The target is a DUF4625 domain-containing protein from Chitinophaga.

Target sequence: MKRLIAIVLSAAIWVGCKKEDTTPAKPTAANIEIGTANEKKGYVGKDFHFNADVKAADKIDSVWIQIVQHSGNWQLVQGWAEYKGLRNTNVHKHFYIPTDAPTGSFDFYFRVKDQNGSLLEIKEPFTILEK

Starting antibody Fv, with VH and VL each numbered sequentially: VH: EVQLQQSGPELVKPGASVKMSCKASGYTSTSYVSHWVKQKPGQGLEWIGYIIFKNGSTKYNEKFKGKATLTSDKSSSTAYMELSSLTSEDSAVYYCARSRNLEYWGQGTLVTVSA VL: DIVMTQSPATLSVTPGDRVSLSCRASQSVDMQLHWYRQKSHESPRLLIKYVWFRASGIPSRFSGSGSGSDFTLSINSVEPEDVGVYYCQNNGGDTWTFGSGTKLEIK

A model of the two together, with the target as the first chain:
């Protein structure tokens, strides 16, 4: 048993203030679509579709995506303030892939932080192409 | 490591034109954008516009349409800005900057318009 | 154009102080909000991108917060080298705009 002591302390196995489990509930997401038909592709200078159904028992604080280049330092962050305070919502957004985006391989992150500080992070491979 | 080198200072007369350059080193991608920013002495920053190296597409702050012309040479990784019909209001430092978040900045080109 | 309003215009502090610089956009820019510092006789330098994310090489004493149209740059322990003018900037609209700046100085 070589798990870190800090993990045990933060994840407390015994009875906590929640009355059941000391592990904080974190947001969840379903029906995630990264690009049209969930193809996980974007096209330089073209419209990009994103969809996710989000549940957050402790209310949403922040919702955003991050697109990070594998072999370089280009990234894009897109986020939305309108979901703050909601416990259930559909995040359905469109935005243009910037005209300065390089083509190739990326990581696509979708993140939801609740007002208790818990984080949902979804990570998927992503490709940017020329159309 | 990206480095941007701008052309030297310019002292010009009213009514003239000036063309300045911004050359990148340490960066070989053709899918990048060059931005230009004006700063009058003792004043803040004002975005002029950008040019996309891949296809030469430009976008201008409406205030600078007709004043600034952006061009680029993809093979030398160099962006250019020409300012026309110069007046004393054009006296400023002009910066080039690259990437979507203006992550890389040149050292600036001082333009002084003097009668 | 989206007007970026920064306050205060000038902030005089003692080394070690915690400071907060305010930036308000005339309409929501969501996360398309970035912070720069310009030291005397230097080019601007990116500090924080997309509200929260420190640029490469930026010390952890710098942090960003806010959402929508109200944003804050925080320095949790000011150092003498932090003297300069701080600008917020939006690229969420058709025209990219900078705030008027906050000058940070040591008293």
């Amino acid at each position: 048993m070589k798990r870190l002591i800090a993990i045990v302390l933060s994840a407390a196995i015994w009875v906590g203030c929640k009355k059941e489990d000391t592990t904080p509930a974190k947001p969840t997401a379903a029906n995630i679509e990264i690009g049209t038909a969930n193809e996980k592709k974007g096209y330089v200078g073209k419209d990009f579709h994103f969809n996710a159904d989000v549940k957050a028992a402790d209310k949403i604080d922040s919702v955003w995506i991050q697109i990070v280049q594998h072999s370089g330092n280009w990234q894009l962050v897109q986020g939305w303030a309108e979901y703050k305070g909601l416990r259930n919502t559909n995040v359905h957004k469109h935005f243009y892939i910037p005209t300065d985006a390089p083509t190739g391989s990326f990581d696509f992150y979708f993140r939801v932080k609740d007002q208790n500080g818990s984080l949902l992070e979804i990570k998927e491979p992503f490709t940017i192409l020329e159309k | 490591e990206v480095q941007l080198q701008q052309s030297g200072p310019e002292l010009v007369k009213p009514g003239a034109s000036v063309k300045m350059s911004c050359k990148a080193s340490g960066y070989t991608s053709t899918s990048y954008v060059s931005h230009w920013v004006k700063q009058k002495p003792g004043q803040g920053l004002e975005w002029i516009g950008y040019i996309i190296f891949k296809n030469g597409s430009t976008k201008y702050n409406e205030k600078f349409k007709g004043k600034a012309t952006l061009t680029s040479d993809k093979s030398s990784s160099t962006a250019y800005m020409e300012l026309s019909s110069l007046t004393s209001e054009d006296s400023a430092v002009y910066y080039c900057a690259r990437s979507r978040n203006l992550e890389y900045w040149g050292q600036g080109t001082l333009v002084t318009v003097s009668a | 154009d989206i007007v970026m309003t920064q306050s205060p215009a000038t902030l005089s502090v003692t080394p070690g102080d915690r400071v907060s610089l305010s930036c308000r956009a005339s309409q929501s820019v969501d996360m398309q909000l970035h912070w720069y510092r310009q030291k005397s006789h230097e080019s601007p330098r990116l500090l924080i991108k997309y509200v929260w994310f420190r640029a490469s090489g930026i010390p952890s004493r710098f942090s960003g917060s806010g959402s929508g149209s109200d944003f804050t740059l925080s320095i949790n322990s000011v150092e003498p080298e932090d003297v300069g003018v701080y600008y917020c900037q939006n690229n969420g609209g058709d025209t990219w705009t900078f705030g008027s700046g906050t000058k940070l100085e040591i008293k």

The structures and binding effects described here are all predicted by computer, and none has been measured in a lab.

## Mutant 1: An asparagine and two arginines

Q: What do VH I52→N, VH N55→R and VL M31→R do to the starting design, our first baseline?

A: They are predicted to weaken binding greatly. VL M31 normally nestles against target W64, V77 and G79, a largely nonpolar patch that probably suits a charged arginine poorly. VH I52 only grazes target T99, and VH N55 has no lasting contact. The model cannot place this mutant reliably, so the cause is uncertain.

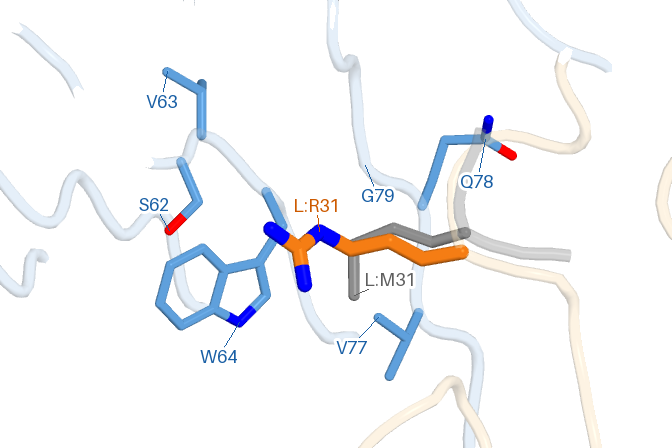
VL M31→R near target W64, V77 and G79, with the old side chain gray, the new one orange and target residues blue. Each close-up shows one of several predicted models, with close polar atoms joined by dashes; the text follows the consensus of the predictions, so the two can differ.

## Mutant 2: Two VH loops

Q: How about VH S31→R, VH Y32→F and VH I52→V?

A: This is a poorer predicted binder. VH Y32 and VH I52 lightly touch target D100 and T99, respectively, and their trimmed replacements lose those contacts as the antibody shifts. VH R31 finds no steady partner to compensate.

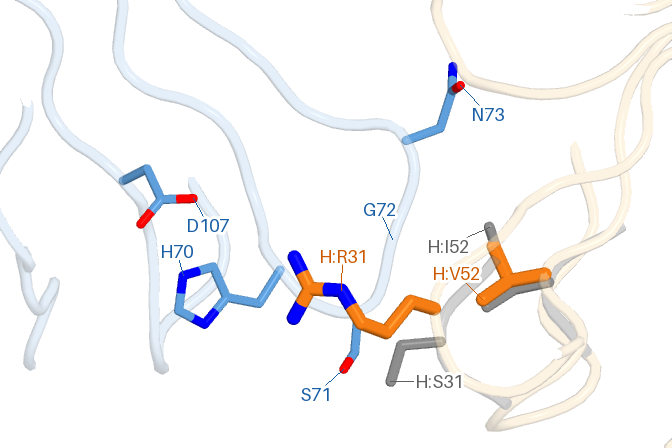
VH S31→R and VH I52→V with target H70, S71 and N73, the old binder overlaid on the new pose.

## Mutant 3: A charge reversal

Q: What happens with VH Y50→F and VH R100→E?

A: Affinity is expected to fall sharply, and no convincing bound structure emerges. In the baseline, VH Y50 just brushes target T99, while VH R100 rests on target L76 and P98. A glutamate there may be repelled by the nearby target D100.

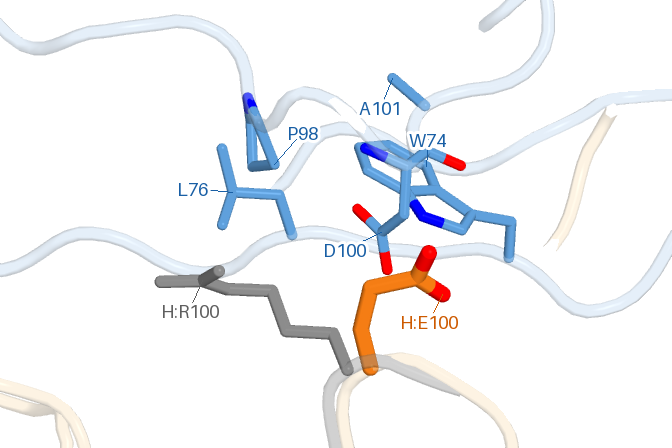
VH R100→E overlaid on the baseline pose, beside target L76, P98 and D100.

## Mutant 4: A histidine and two leucines

Q: How do VH Y50→H, VH I52→L and VL F53→L fare?

A: They are predicted to strengthen binding, and this becomes the baseline. VH L52 packs against target T99, which the isoleucine hardly reaches, perhaps because leucine branches farther from the backbone. VH H50 gives up the tyrosine's faint touch on that threonine. VL L53 trades packing on target V77 for glancing contacts with target Q66, Q75 and V77. The closer fit of VH L52 is a plausible explanation, but it is not tested alone.

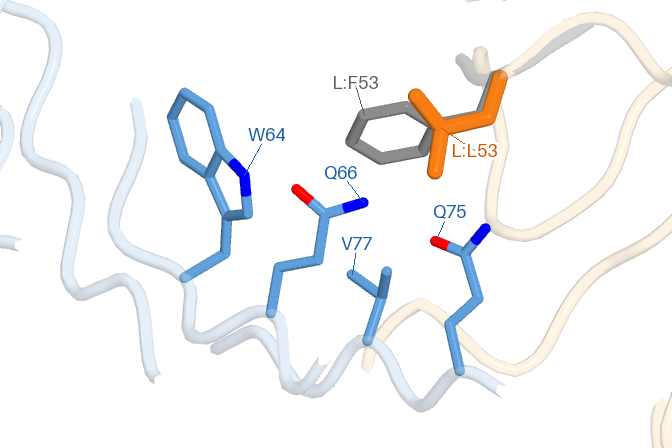
VL F53→L beside target Q66, Q75 and V77.

## Mutant 5: Within CDR-H3

Q: What follows from VH R100→M and VH Y104→S?

A: The mutant is less likely to bind, by the model. VH M100 keeps the arginine's contact with target P98 and makes a backbone hydrogen bond to target D100, but the short VH S104 loses the tyrosine's bond to target N73. The antibody also shifts. VL D30 gains contacts along target G79 to A81, while VH V33 leaves target D100 and VL Y50 loses its bond to the target Q75 backbone.

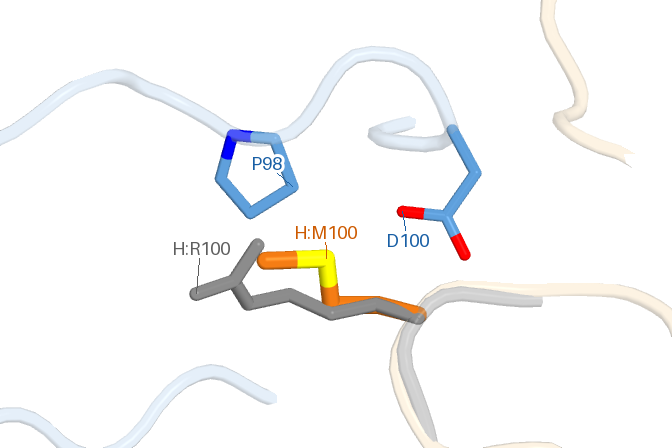
VH R100→M beside target P98 and D100, the old binder overlaid on the new pose.

## Mutant 6: Leucines for tyrosines

Q: What is the effect of VH L52→N, VH Y104→L and VL Y50→L?

A: The result is a far poorer predicted binder, with no dependable pose. In the baseline, VL Y50 lies against target L76 and V77 and hydrogen-bonds to the target Q75 backbone, while VH Y104 bonds to target N73. Leucine side chains can make neither bond. The polar VH N52 may also sacrifice packing on target T99.

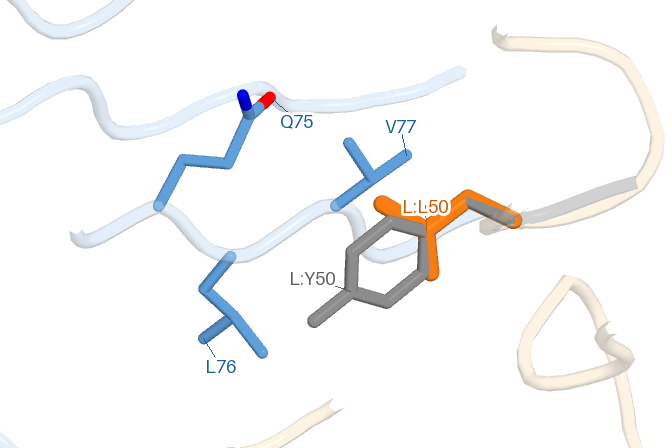
VL Y50→L overlaid on the baseline pose, with target Q75, L76 and V77.

## Mutant 7: Two VL loops

Q: Where do VL D30→Y and VL N91→K lead?

A: They are expected to reduce affinity greatly. VL D30 skims target Q78, G79 and W80, and VL N91 has no stable contact. Added bulk or altered charge could disturb these loops, but the mutant's position is uncertain and such light contacts do not explain the drop.

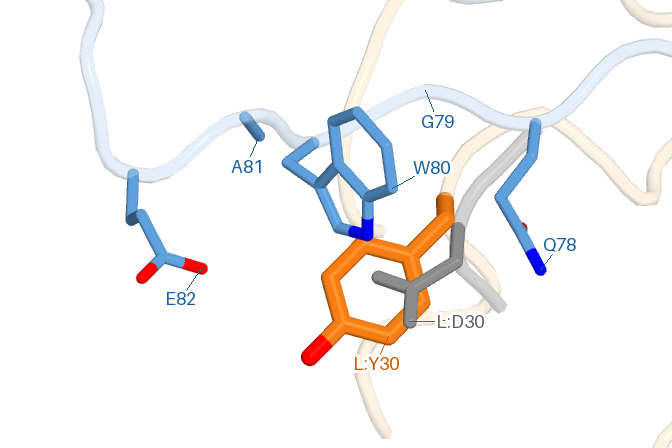
VL D30→Y overlaid on the baseline pose, near target Q78, G79 and W80.

## Mutant 8: Within CDR-L2

Q: What about VL Y50→F with VL L53→K?

A: Binding is much less likely, by the model, which finds no trustworthy pose. Phenylalanine keeps the ring of VL Y50 but lacks the hydroxyl for bonding to the target Q75 backbone. That suggests the bond matters, although the new charge of VL K53 near target V77 could also be responsible.

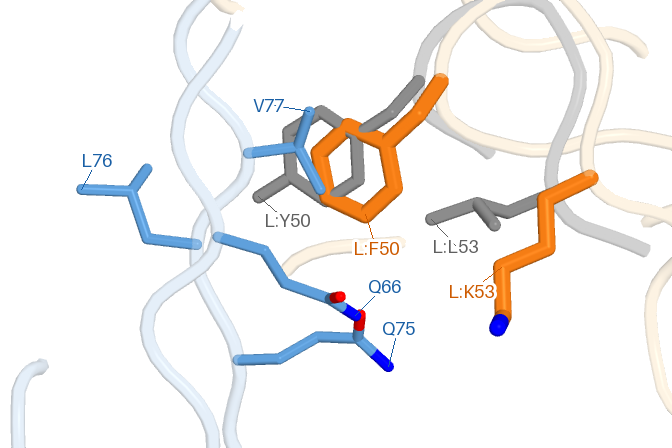
VL Y50→F and VL L53→K beside target Q66, Q75, L76 and V77.

## Mutant 9: Two reversions and a proline

Q: What if VH L52→I and VL L53→F restore two starting residues, alongside VL W52→P?

A: Binding is predicted to weaken. VH I52 still packs against target T99. The proline loses the contact of VL W52 with target W64, although VL F53 now settles against that tryptophan. The lost contact or proline's constraint on the backbone may account for the result, and the reversions may contribute.

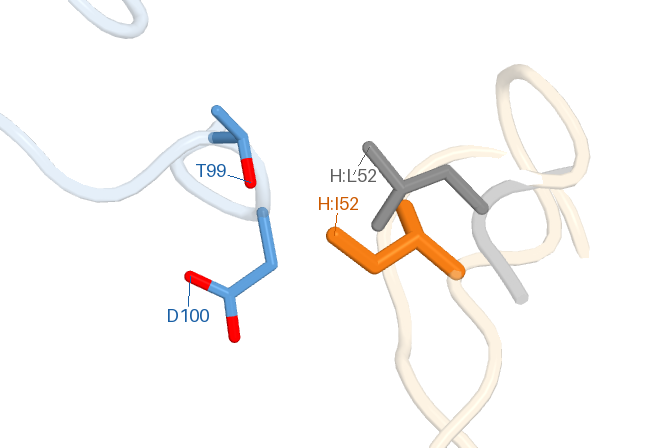
VH L52→I beside target T99 and D100.

## Mutant 10: Two smaller, one larger

Q: How does the baseline respond to VH V33→A, VL D30→Y and VL L53→S?

A: It becomes a much poorer predicted binder that cannot be placed with confidence. Alanine probably reduces the packing of VH V33 on target D100, and serine may lose the light contacts of VL L53. Tyrosine at VL 30 again accompanies a large drop, though never on its own.

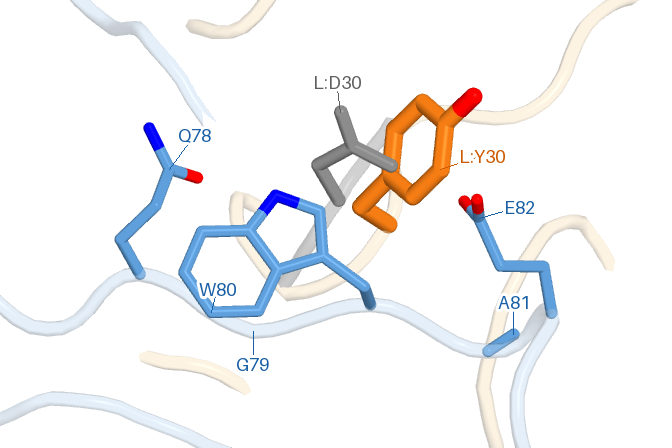
VL D30→Y overlaid on the baseline pose, alongside target Q78 to E82.

## Mutant 11: An aspartate and a methionine

Q: What comes of VH E103→D and VL W52→M?

A: The pair is expected to enhance affinity, and both join the baseline. VL M52 only grazes target W64, where the tryptophan packs, and neither acid at VH 103 holds a target contact. Elsewhere, VL D30 gains a backbone-to-backbone hydrogen bond with target G79. The smaller side chains may let the two backbones settle together, so the benefit could be indirect.

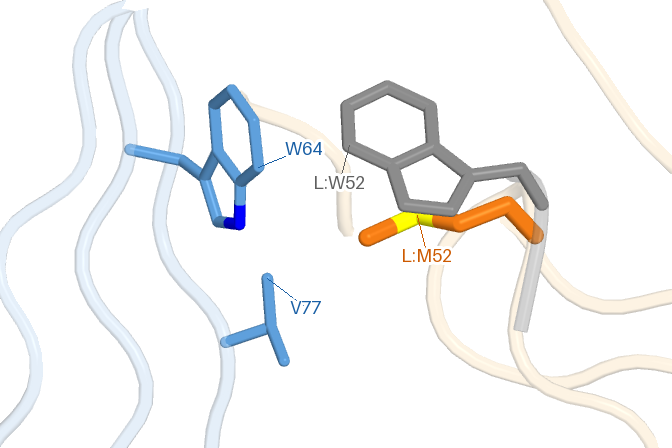
VL W52→M beside target W64 and V77.

## Mutant 12: Two basic side chains

Q: Do VH K54→R and VL Q32→K help or hurt?

A: They are predicted to weaken binding. VH R54 keeps the salt bridge to target E130, adds packing on target V44 and bonds to the target backbone at T99 and A101. However, VL K32 bonds to target Q78 in place of the target V77 backbone, and VL D30 loses its bond to target G79. Those VL losses may outweigh the extra VH contacts.

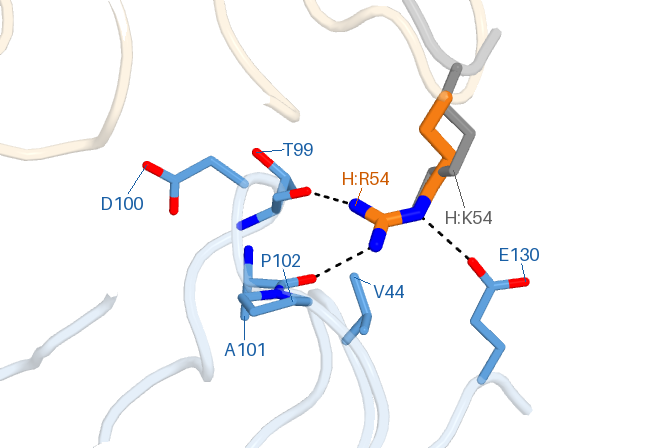
VH K54→R among target V44, T99, A101 and E130.

## Mutant 13: Neighbors in CDR-L1

Q: What do VL D30→Q and VL M31→L change?

A: They make binding far less likely, by the model, and leave the pose unresolved. VL D30 holds the target G79 backbone and leans on target W80, while VL M31 fits against target W64, V77 and G79. Branched leucine may fit that patch less well than flexible methionine, or the loss of the acid may matter.

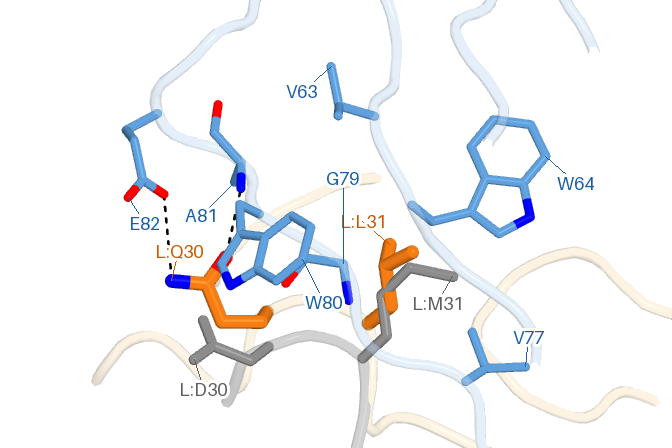
VL M31→L and VL D30→Q near target W64, V77, G79 and W80.

## Mutant 14: Two glutamates

Q: How do VH R100→E and VL Y50→E perform together?

A: A large loss of affinity is expected, with no reliable bound structure. VH R100 lies against target P98 and D100, so the mutation would put one acid beside another. Glutamate at VL 50 also removes the ring that covers target Q75, L76 and V77.

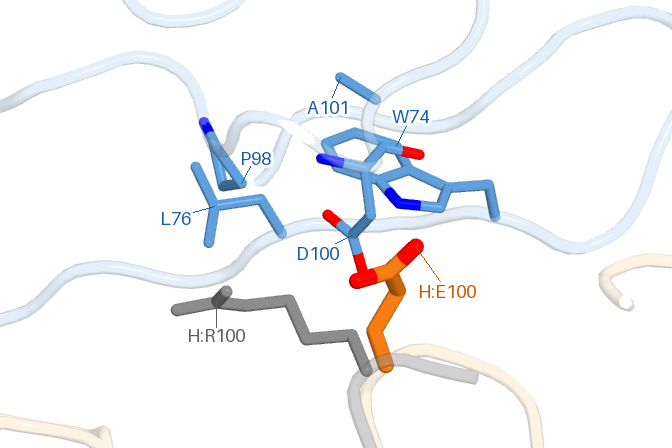
VH R100→E overlaid on the baseline pose, near target W74, P98 and D100.

## Mutant 15: Two charges and a leucine

Q: And VH S31→K, VL Y50→L and VL L53→R?

A: This is a far poorer predicted binder, and its placement is unclear. Leucine again removes the ring and hydroxyl of VL Y50, a likely cost. Long, charged side chains also replace VH S31, which now sits against target P102, and VL L53, so the blame may be shared.

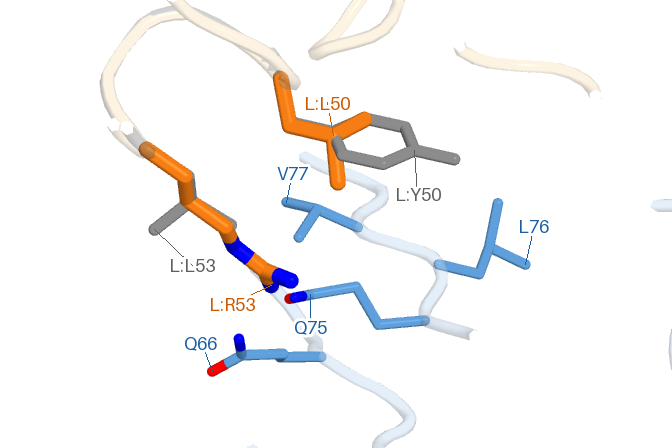
VL Y50→L and VL L53→R overlaid on the baseline pose, with target Q66, Q75, L76 and V77.

## Mutant 16: An arginine and two rings

Q: What results from VH K54→R, VH R100→Y and VL G92→F?

A: Binding is predicted to weaken substantially. VH Y100 packs against target W74, D100 and P102, but gives up target P98 and has no charge to complement the aspartate. VH R54 retains the bridge to target E130, and VL F92 finds no steady partner. As in mutant 12, the backbone bond between VL D30 and target G79 disappears, which may add to the loss.

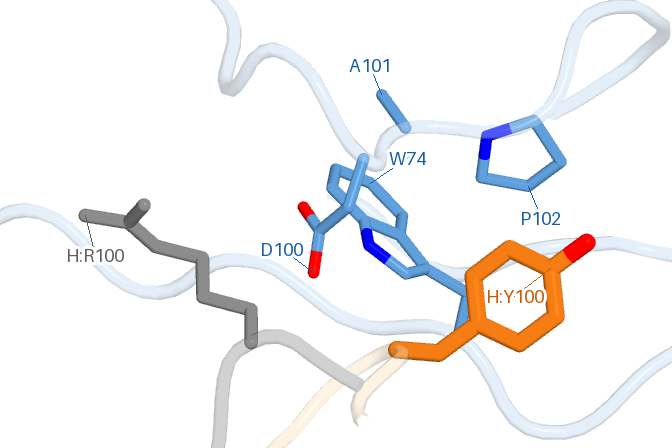
VH R100→Y beside target W74, D100 and P102, the old binder overlaid on the new pose.

## Mutant 17: Serine, glutamate and proline

Q: What do VH Y32→S, VL D30→E and VL G92→P bring?

A: They give a better predicted binder, which becomes the baseline. VL E30 keeps the negative charge and the backbone bond to target G79. Its longer side chain packs against and hydrogen-bonds to target Q78, replacing the contact with target W80. This may more than offset the lost bond between VL Q32 and the target V77 backbone. VH 32 and VL 92 have no steady target contact before or after, but could influence loop shape.

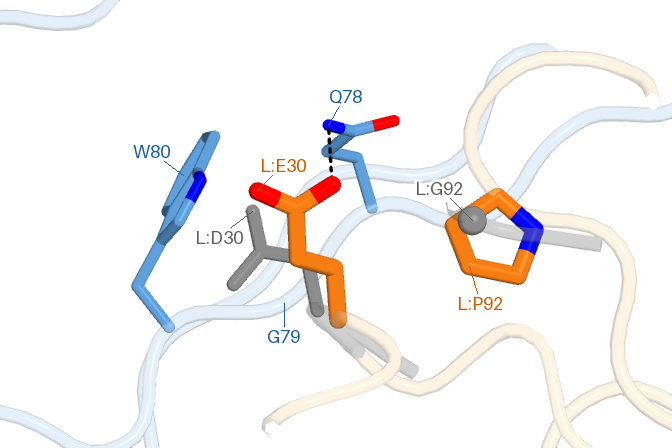
VL D30→E and VL G92→P with target Q78, G79 and W80.

## What this target wants

Mutant 17 is the best design overall, and a far better predicted binder than the start. It carries Y32→S, Y50→H, I52→L and E103→D in VH, and D30→E, W52→M, F53→L and G92→P in VL. Its interface is modelled with confidence.

Final design: VH: EVQLQQSGPELVKPGASVKMSCKASGYTSTSSVSHWVKQKPGQGLEWIGHILFKNGSTKYNEKFKGKATLTSDKSSSTAYMELSSLTSEDSAVYYCARSRNLDYWGQGTLVTVSA VL: DIVMTQSPATLSVTPGDRVSLSCRASQSVEMQLHWYRQKSHESPRLLIKYVMLRASGIPSRFSGSGSGSDFTLSINSVEPEDVGVYYCQNNPGDTWTFGSGTKLEIK

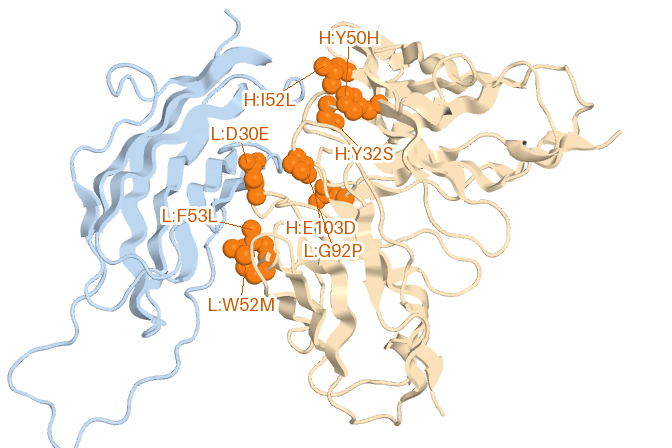
The final complex, with the target pale blue, the binder pale orange and side chains that differ from the start as orange spheres.

The predictions favor a VL that lies closely along the target strand from Q75 to G79. Tyrosine at VL 50 supplies both a packing ring and a hydrogen bond to the backbone, and methionine at VL 31 covers target W64, V77 and G79. Glutamate at VL 30 and glutamine at VL 32 bond to target Q78, while the VL 30 backbone pairs with target G79.

In VH, they favor positive charges facing the target's acids: arginine at VH 100 for target D100, with packing on target W74 and P98, and lysine at VH 54 for target E130. Aliphatic VH V33 and VH L52 pack around target T99 and D100, and tyrosine at VH 104 reaches target N73.

The predictions argue against replacing VL Y50, VL M31 or VH R100, putting tyrosine at VL 30, or gaining contacts elsewhere at the expense of the bond to target G79. Because every mutant combines mutations, these preferences are inferred from patterns, and none is established for a single residue.